# Side-chain replacements in a minibinder against a Paenibacillus protein

The target is an endonuclease domain-containing protein from Paenibacillus, possibly a single domain of it.

Target sequence: MLEAQYDQWLTSQFASSGGERKRRLEEERHAEDIFLKKVWWPAIGHLEHLHAEFEVNDYKDGPRFLDYAYLRKPYKICIEIDGYGPHHRDTDRRQFADNLMRQNHFILDGWTVIRFSYDDVKNKPRQCQQFIQQLFGKLFSLAPETNLTLQQDFSERG

Starting binder sequence: PPNNLDIALKEKMKSGMSARDAIREVGKDAIKELKSLNKKEQKEFMKRLKKQRKRALKNLKDIVERGMLIRVYYRAYRKWKELQQ

Modelled complex:
Amino acid sequence: MLEAQYDQWLTSQFASSGGERKRRLEEERHAEDIFLKKVWWPAIGHLEHLHAEFEVNDYKDGPRFLDYAYLRKPYKICIEIDGYGPHHRDTDRRQFADNLMRQNHFILDGWTVIRFSYDDVKNKPRQCQQFIQQLFGKLFSLAPETNLTLQQDFSERG
Amino acid sequence: PPNNLDIALKEKMKSGMSARDAIREVGKDAIKELKSLNKKEQKEFMKRLKKQRKRALKNLKDIVERGMLIRVYYRAYRKWKELQQ
């Protein structure tokens, strides 16, 4: 089920790609594929509306490529899977600050931004699945049926 | 030169090569062979690779392995399209 949809989906990502996105799709994407297998598929059960290495304009540095974008009008969800090397802490401080501000600007542009550590994807996939299911319930459950996208769900949080 | 991308990938992985390096190396070898062929032969080569990919995917269960094979195939496919221009 996943395997057949994955083949077709990945082929379509290549068919619609050009430029730098194409080059990125051609690289090995182990953490991102494990996310599909252990988190996304169990939570959602299909790959529709999901795009790999999705190009967006960064306010500061030109194009940036999201690990995944889920695009279903009017919603757009940015999904990032962050890996860690043991030596990244000190050398990434400027990058860390830029990433924080970049995320703020995505929110202004109407993106829902969610991030998972690769460690959680591997070791706590059920927690990640449950978060995605809760998010989708909040955002999508009531487009034609209003029961799960209630105004009260939004007012409980700041 | 190997005519089967899936077998070539598995051999590289068994020798201890990382998935990233295996994709790049098998892709590079396929592109090298493609470039050595005339346009008619390139088309036949790509038809064989497509057929082999379809056959191999029937037996691969893990999307990580499927993704490796699809990526290597598309490295060759993209080069082929460039050479037609």
């Amino acid at each position: 089920m996943l395997e057949a949809q994955y083949d077709q989906w990945l082929t379509s990502q290549f068919a619609s790609s050009g430029g730098e996105r194409k080059r990125r799709l051609e690289e090995e994407r182990h953490a991102e594929d494990i996310f599909l297998k252990k988190v996304w598929w169990p939570a959602i059960g299909h790959l529709e509306h999901l795009h790999a290495e999705f190009e967006v304009n960064d306010y500061k540095d030109g194009p940036r490529f999201l690990d995944y974008a889920y695009l279903r009008k009017p919603y757009k969800i940015c999904i990032e899977i962050d890996g860690y090397g043991p030596h990244h802490r000190d050398t990434d401080r400027r990058q860390f600050a830029d990433n924080l501000m970049r995320q703020n600007h995505f929110i202004l542009d109407g993106w829902t931004v969610i991030r998972f550590s690769y460690d959680d994807v591997k070791n706590k996939p059920r927690q990640c699945q449950q978060f995605i299911q809760q998010l989708f319930g909040k955002l999508f459950s009531l487009a034609p049926e209003t029961n799960l996208t209630l105004q009260q769900d939004f007012s409980e949080r700041g | 030169p190997p005519n089967n991308l899936d077998i070539a990938l598995k051999e590289k992985m068994k020798s201890g090569m990382s998935a990233r390096d295996a994709i790049r190396e098998v892709g590079k070898d396929a592109i090298k062979e493609l470039k050595s062929l005339n346009k008619k032969e390139q088309k036949e080569f790509m038809k064989r690779l497509k057929k082999q990919r379809k056959r191999a995917l029937k037996n691969l269960k893990d999307i990580v392995e499927r993704g490796m094979l699809i990526r290597v195939y598309y490295r060759a496919y993209r080069k082929w399209k460039e050479l037609q221009q």

All structures and effects here come from comparing computer predictions, and none is measured.

## Helix 4 and the target's acidic residues

Would the binder's R66Y design be preferred over its parent sequence, here the starting binder, for engaging the target?

No, the parent sequence is predicted to bind better. R66, on binder helix 4, lies against target E3 and Y6 and forms a salt bridge with D7. Tyrosine still meets Y6 and hydrogen-bonds to D7, but cannot balance its charge. That may explain the drop, although contacts also shift elsewhere.

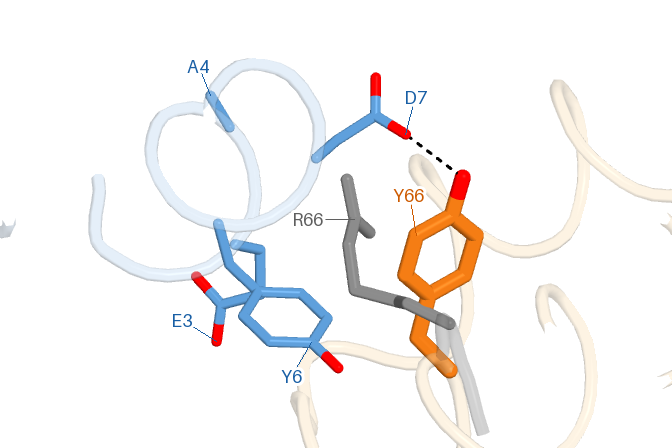
R66Y beside target E3, A4, Y6 and D7, with the old side chain gray, the new one orange and target residues blue. In every panel, a dashed line is a polar contact in that particular model; the discussion ignores those that don't recur across predictions.

Does I63D raise predicted binding?

It doesn't; it lowers it sharply. Binder I63 nestles among target L2, E3, Y6 and K37. With aspartate there, the complex cannot be modelled reliably. A likely reason is the cost of burying a charge among largely nonpolar atoms, close to acidic E3.

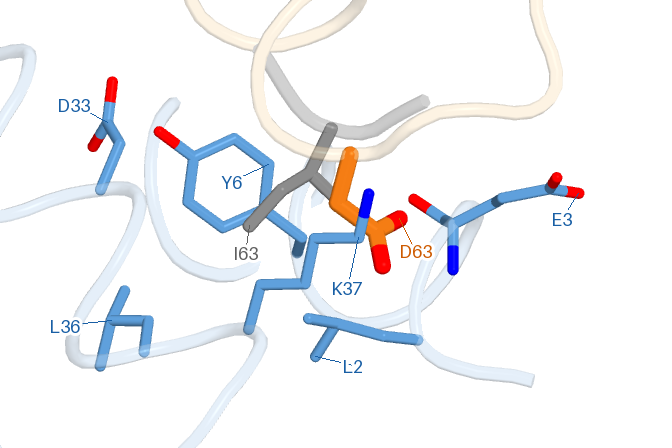
I63D with target L2, E3, Y6, D33, L36 and K37.

What is the expected outcome of R75K?

Probably diminished binding. Binder R75 rests on target E26, hydrogen-bonds to its backbone and forms a salt bridge with E27. Lysine keeps the charge but only grazes E26, suggesting that arginine's reach and forked hydrogen-bonding tip matter here.

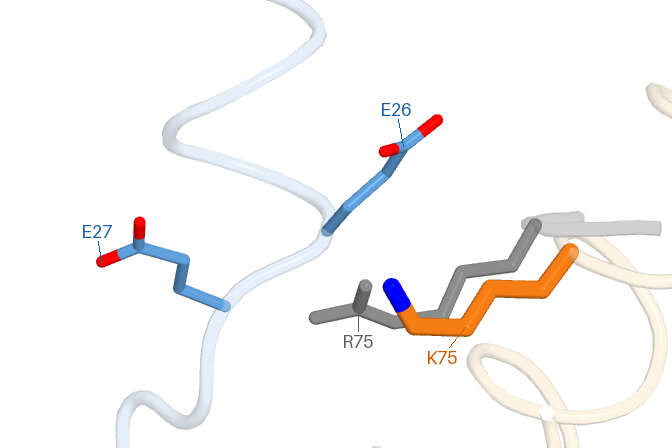
R75K with target E26 and E27.

## The binder's loops and the interface rim

True or false: would K61E/R78K cost the binder some of its binding?

True, some predicted binding is lost. Binder loop position 61 only brushes target E3 with either residue. At position 78, lysine trades arginine's contact with target K22 for packing and a salt bridge with E26, while binder R75 stops resting on E26. The new bridge may come at its neighbour's expense, but neither replacement is tested alone.

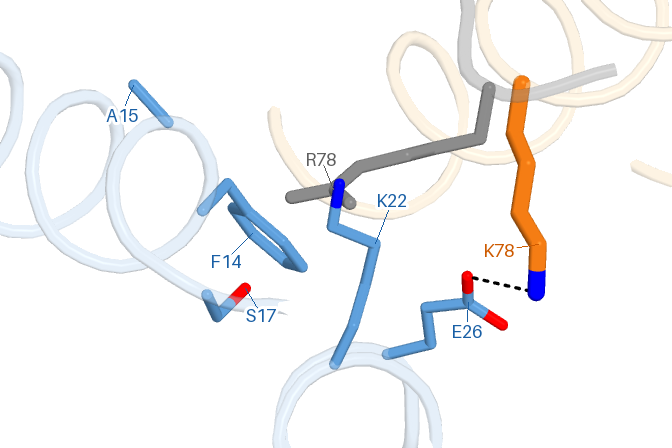
R78K with target F14, A15, S17, K22 and E26.

Would swapping the parent sequence for the L37K design improve the binder?

No, it is predicted to be a lateral change, and the parent sequence stays. Neither leucine nor lysine at this binder loop position makes lasting contact with the target, which probably explains the indifference.

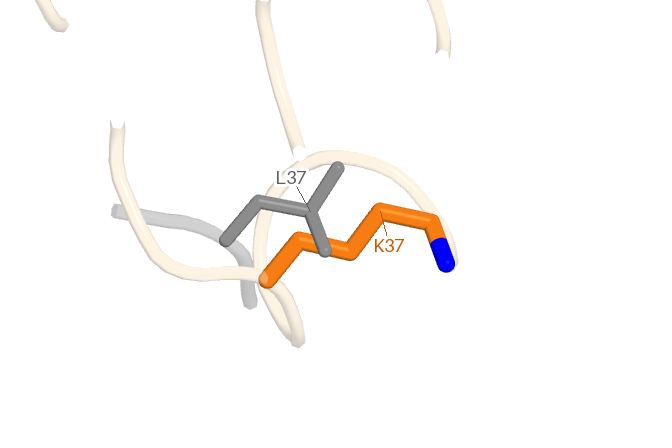
L37K, with no target residue near enough to draw.

## The binding face of helix 4

Would the R75F design be preferred over the parent sequence?

No, the parent sequence is predicted to bind far better. Phenylalanine can supply neither arginine's hydrogen bond to the target E26 backbone nor its salt bridge with E27. That is a plausible cause, though the design's placement is too uncertain to read new contacts from.

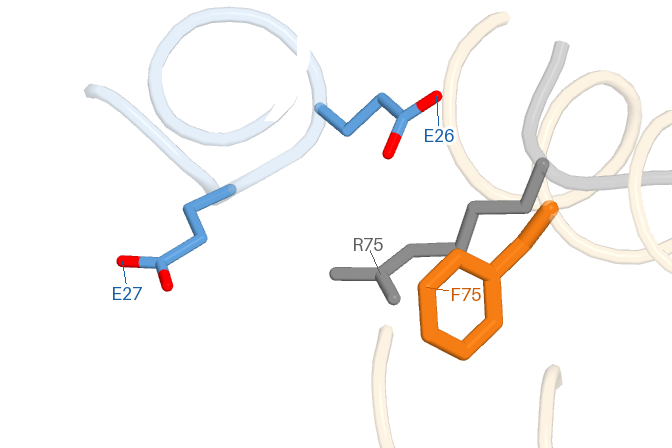
R75F with target E26 and E27.

Does R66V/I70R strengthen binding?

It doesn't; predicted binding falls steeply, and no dependable arrangement of the complex emerges. In the parent sequence, R66 pairs with target D7, and I70 lies against target D7 and L10. Valine cannot form that salt bridge, and arginine may suit the nonpolar L10 poorly. Either or both could be responsible.

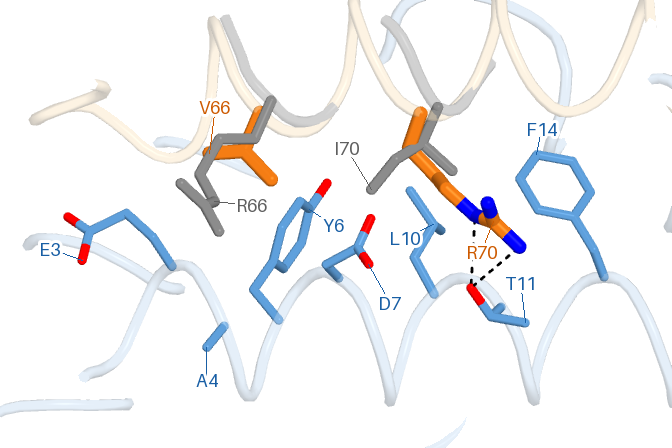
R66V/I70R with target E3, Y6, D7, L10 and their neighbours.

What is the expected outcome of K50E/Y74H?

Probably improved binding, and this design becomes the parent sequence. Position 50, on binder helix 3, has no persistent target contact before or after. Binder Y74 touches target T11 and F14, whereas the smaller histidine keeps only F14. These contacts do not explain the gain, and neither replacement can take sole credit.

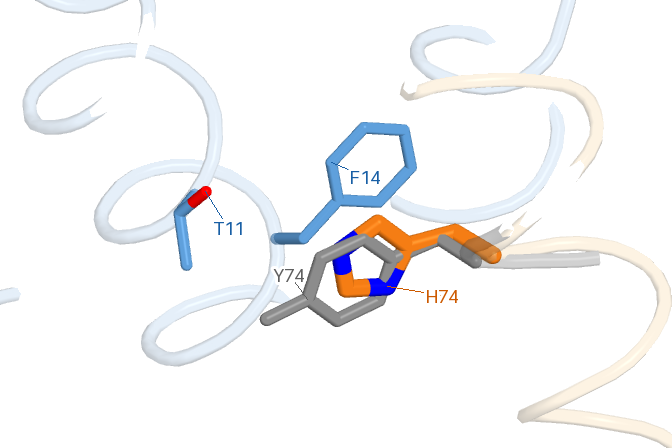
Y74H with target T11 and F14.

## Flanking contacts from helices 2 and 3

True or false: would R24K/L57A weaken the binder's hold?

True, and the predicted loss is large. R24, on binder helix 2, forms a salt bridge with target E27, which lysine scarcely reaches. L57, on binder helix 3, leans on target D7, which alanine hardly meets. Binder R66 gains a hydrogen bond to the target E3 backbone, apparently too little compensation. Shorter side chains seem costly here, though their separate effects are unknown.

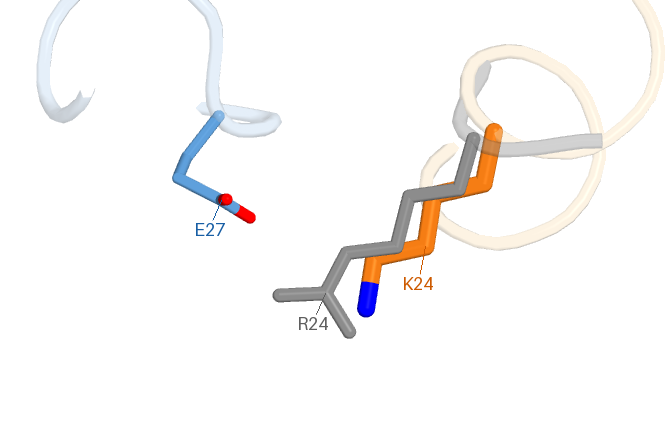
R24K with target E27.

Would moving to the A19F/I23R design improve on the parent sequence?

No, it is a predicted setback. Binder A19 and I23 both sit against target E28. Afterwards F19 has no stable contact, while R23 forms a salt bridge with E28. Binder R24 switches from target E27 to E28, binder R75 loses its bridge to E27, and binder R71 loses its hydrogen bond to target Y6. Despite some new packing elsewhere, the rearrangement seems to sacrifice more than it gains.

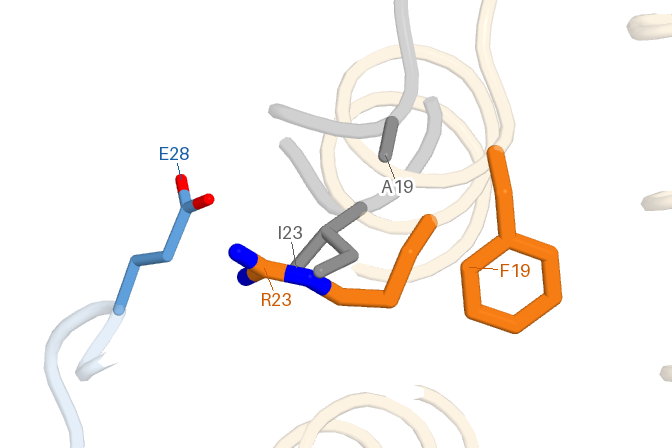
A19F/I23R with target E28, the old binder overlaid on the new pose.

## From the start of helix 4 to its middle

Would the V64M design be preferred for engaging the target?

Yes, it is predicted to bind better, and it becomes the parent sequence. Binder V64 reaches only target I34, while methionine spreads across H30, D33 and I34. The longer, flexible side chain probably fills space along this target helix, outweighing a lost contact between binder R20 and target E28.

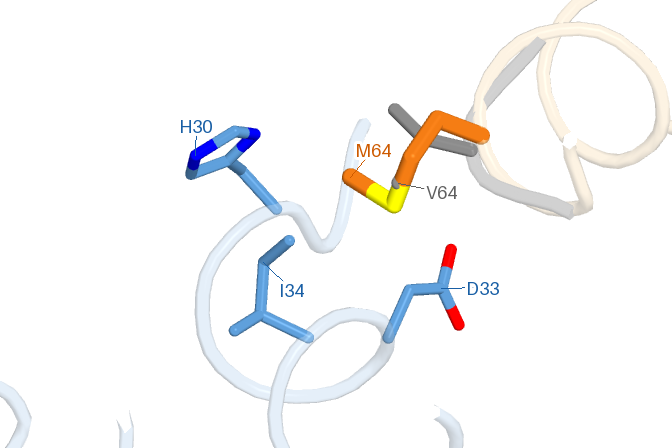
V64M with target H30, D33 and I34.

Does I70H/R71N raise binding?

It doesn't; modelled binding drops. Binder H70 preserves the packing against target D7 and L10 and adds a hydrogen bond to D7. Binder N71 keeps contact with target E26 and the E27 backbone and hydrogen-bonds to R29. However, it gives up arginine's salt bridge with target D33, its hydrogen bonds to Y6 and the L25 backbone, and its contact with F14. Losing that network is the likelier cause, though the replacements are not separated.

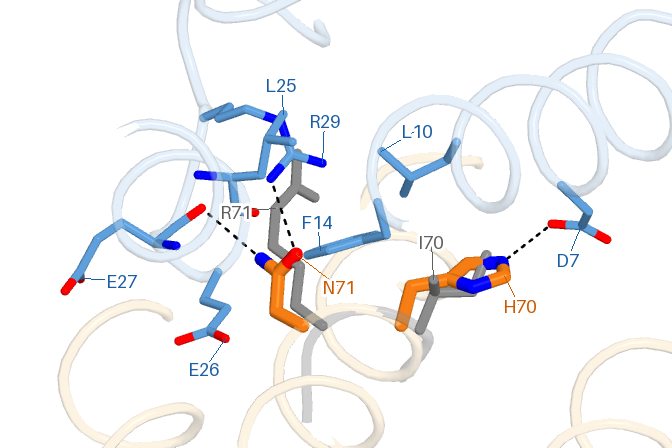
I70H/R71N with target D7, L10, F14, L25, E26, E27 and R29.

What outcome is expected from I7K/H74E?

Probably improved binding, so both replacements join the parent sequence. Position 7, on binder helix 1, makes no sustained target contact in either form. Glutamate at binder position 74 lies against target F14 as histidine does, and binder R53 gains a hydrogen bond to target T11. That bond may help, but the gain cannot be assigned to either replacement.

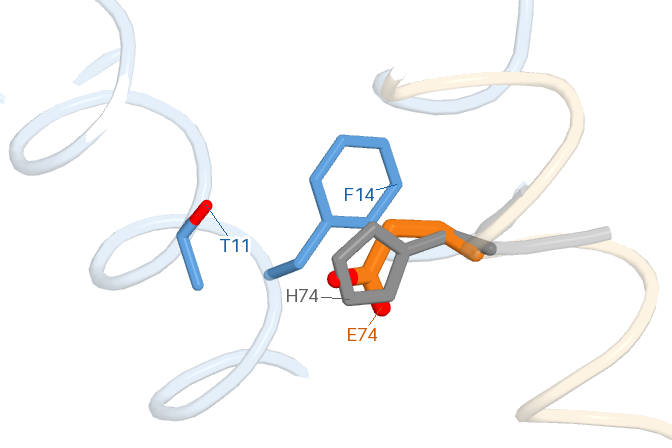
H74E with target T11 and F14.

## Near the target's first helix and acidic loop

True or false: would K61R cost the binder some binding?

False; predicted binding is retained, though without a gain the parent sequence stays. Either side chain only skims target E3 from the binder's loop. The hydrogen bond between binder R53 and target T11 disappears, suggesting that it is not decisive.

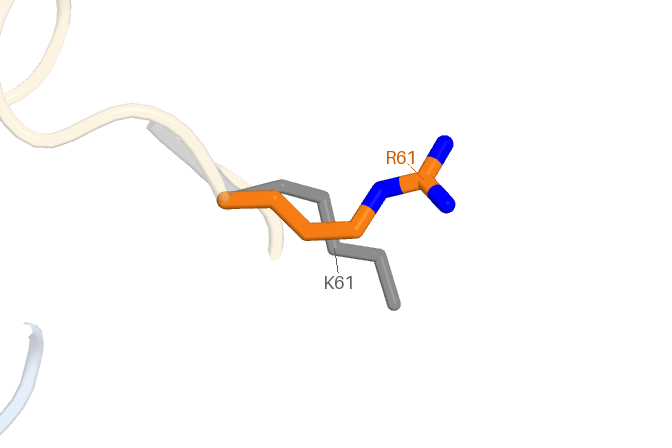
K61R, with no target residue close enough to show.

Would exchanging the parent sequence for the R75Y design be an improvement?

No, the prediction is a setback. Tyrosine still rests on target E26 but loses the backbone hydrogen bond and the salt bridge with E27. Binder A19 and I23 also let go of target E28, and binder R53 of target T11. As with lysine and phenylalanine, the substitute seems unable to reproduce arginine's polar grip on this loop.

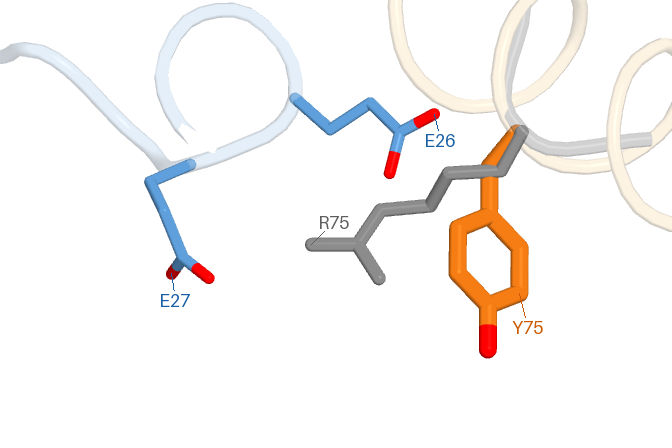
R75Y with target E26 and E27.

Would the I63L/R75K design be preferred over the parent sequence?

No, the parent sequence is expected to bind better. Binder L63 keeps target L2, E3 and Y6 but loses D33 and K37, and binder K75 merely leans on target E26. Binder D62 also loses its salt bridge with target K37, and binder M64 its contact with target D33. R75K is unfavorable alone in the starting binder, so leucine's share of the loss is uncertain.

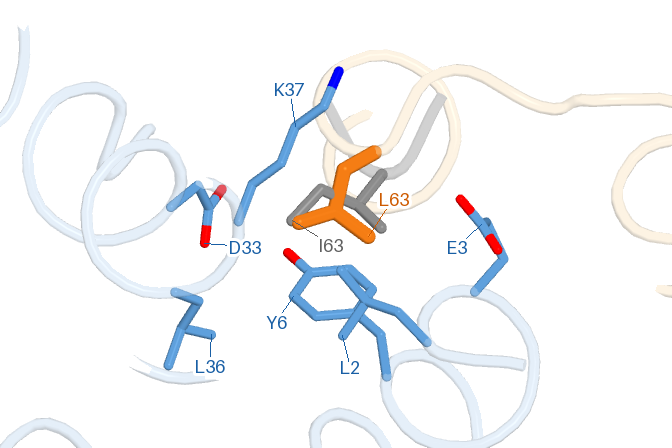
I63L with target L2, E3, Y6, D33, L36 and K37.

## The whole interface

The best design carries I7K/K50E/V64M/Y74E. It is predicted to bind far better than the starting binder, with a confidently modelled interface.

Final binder sequence: PPNNLDKALKEKMKSGMSARDAIREVGKDAIKELKSLNKKEQKEFMKRLEKQRKRALKNLKDIMERGMLIRVYERAYRKWKELQQ

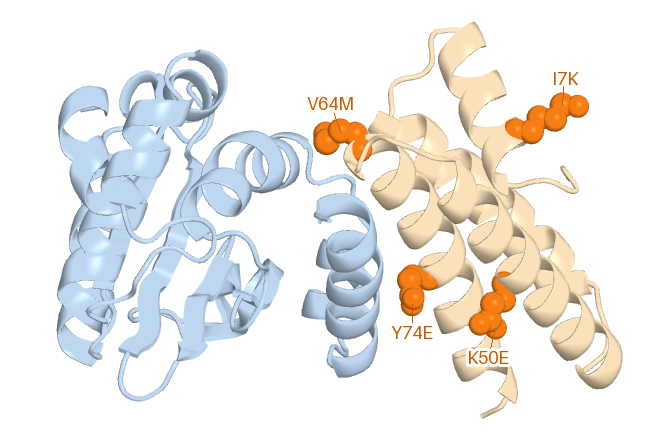
The final complex, with the target pale blue, the binder pale orange and the side chains changed by I7K/K50E/V64M/Y74E as orange spheres.

What does this target want from a binder?

The predictions favor an interface carried by binder helix 4, with arginines facing the target's acidic residues: R66 at D7, R71 at D33 and the nearby loop backbone, and R75 at E26 and E27. They favor nonpolar side chains alongside: binder I63 against target L2 and Y6, I70 against target L10, and methionine at 64, the only replacement shown to help alone, against target H30, D33 and I34. Binder A19, I23, R24, L57 and D62 provide flanking contacts. Position 74 need not be aromatic, since histidine and glutamate each appear in improved designs.

The predictions argue against aspartate at binder position 63, tyrosine at 66, and lysine, phenylalanine or tyrosine at 75. On the less direct evidence of paired replacements, they also discourage shortening binder R24, L57 or R71, putting arginine at 70, or enlarging positions 19 and 23 together. A new salt bridge is no guarantee of a predicted gain when existing contacts are lost along with it.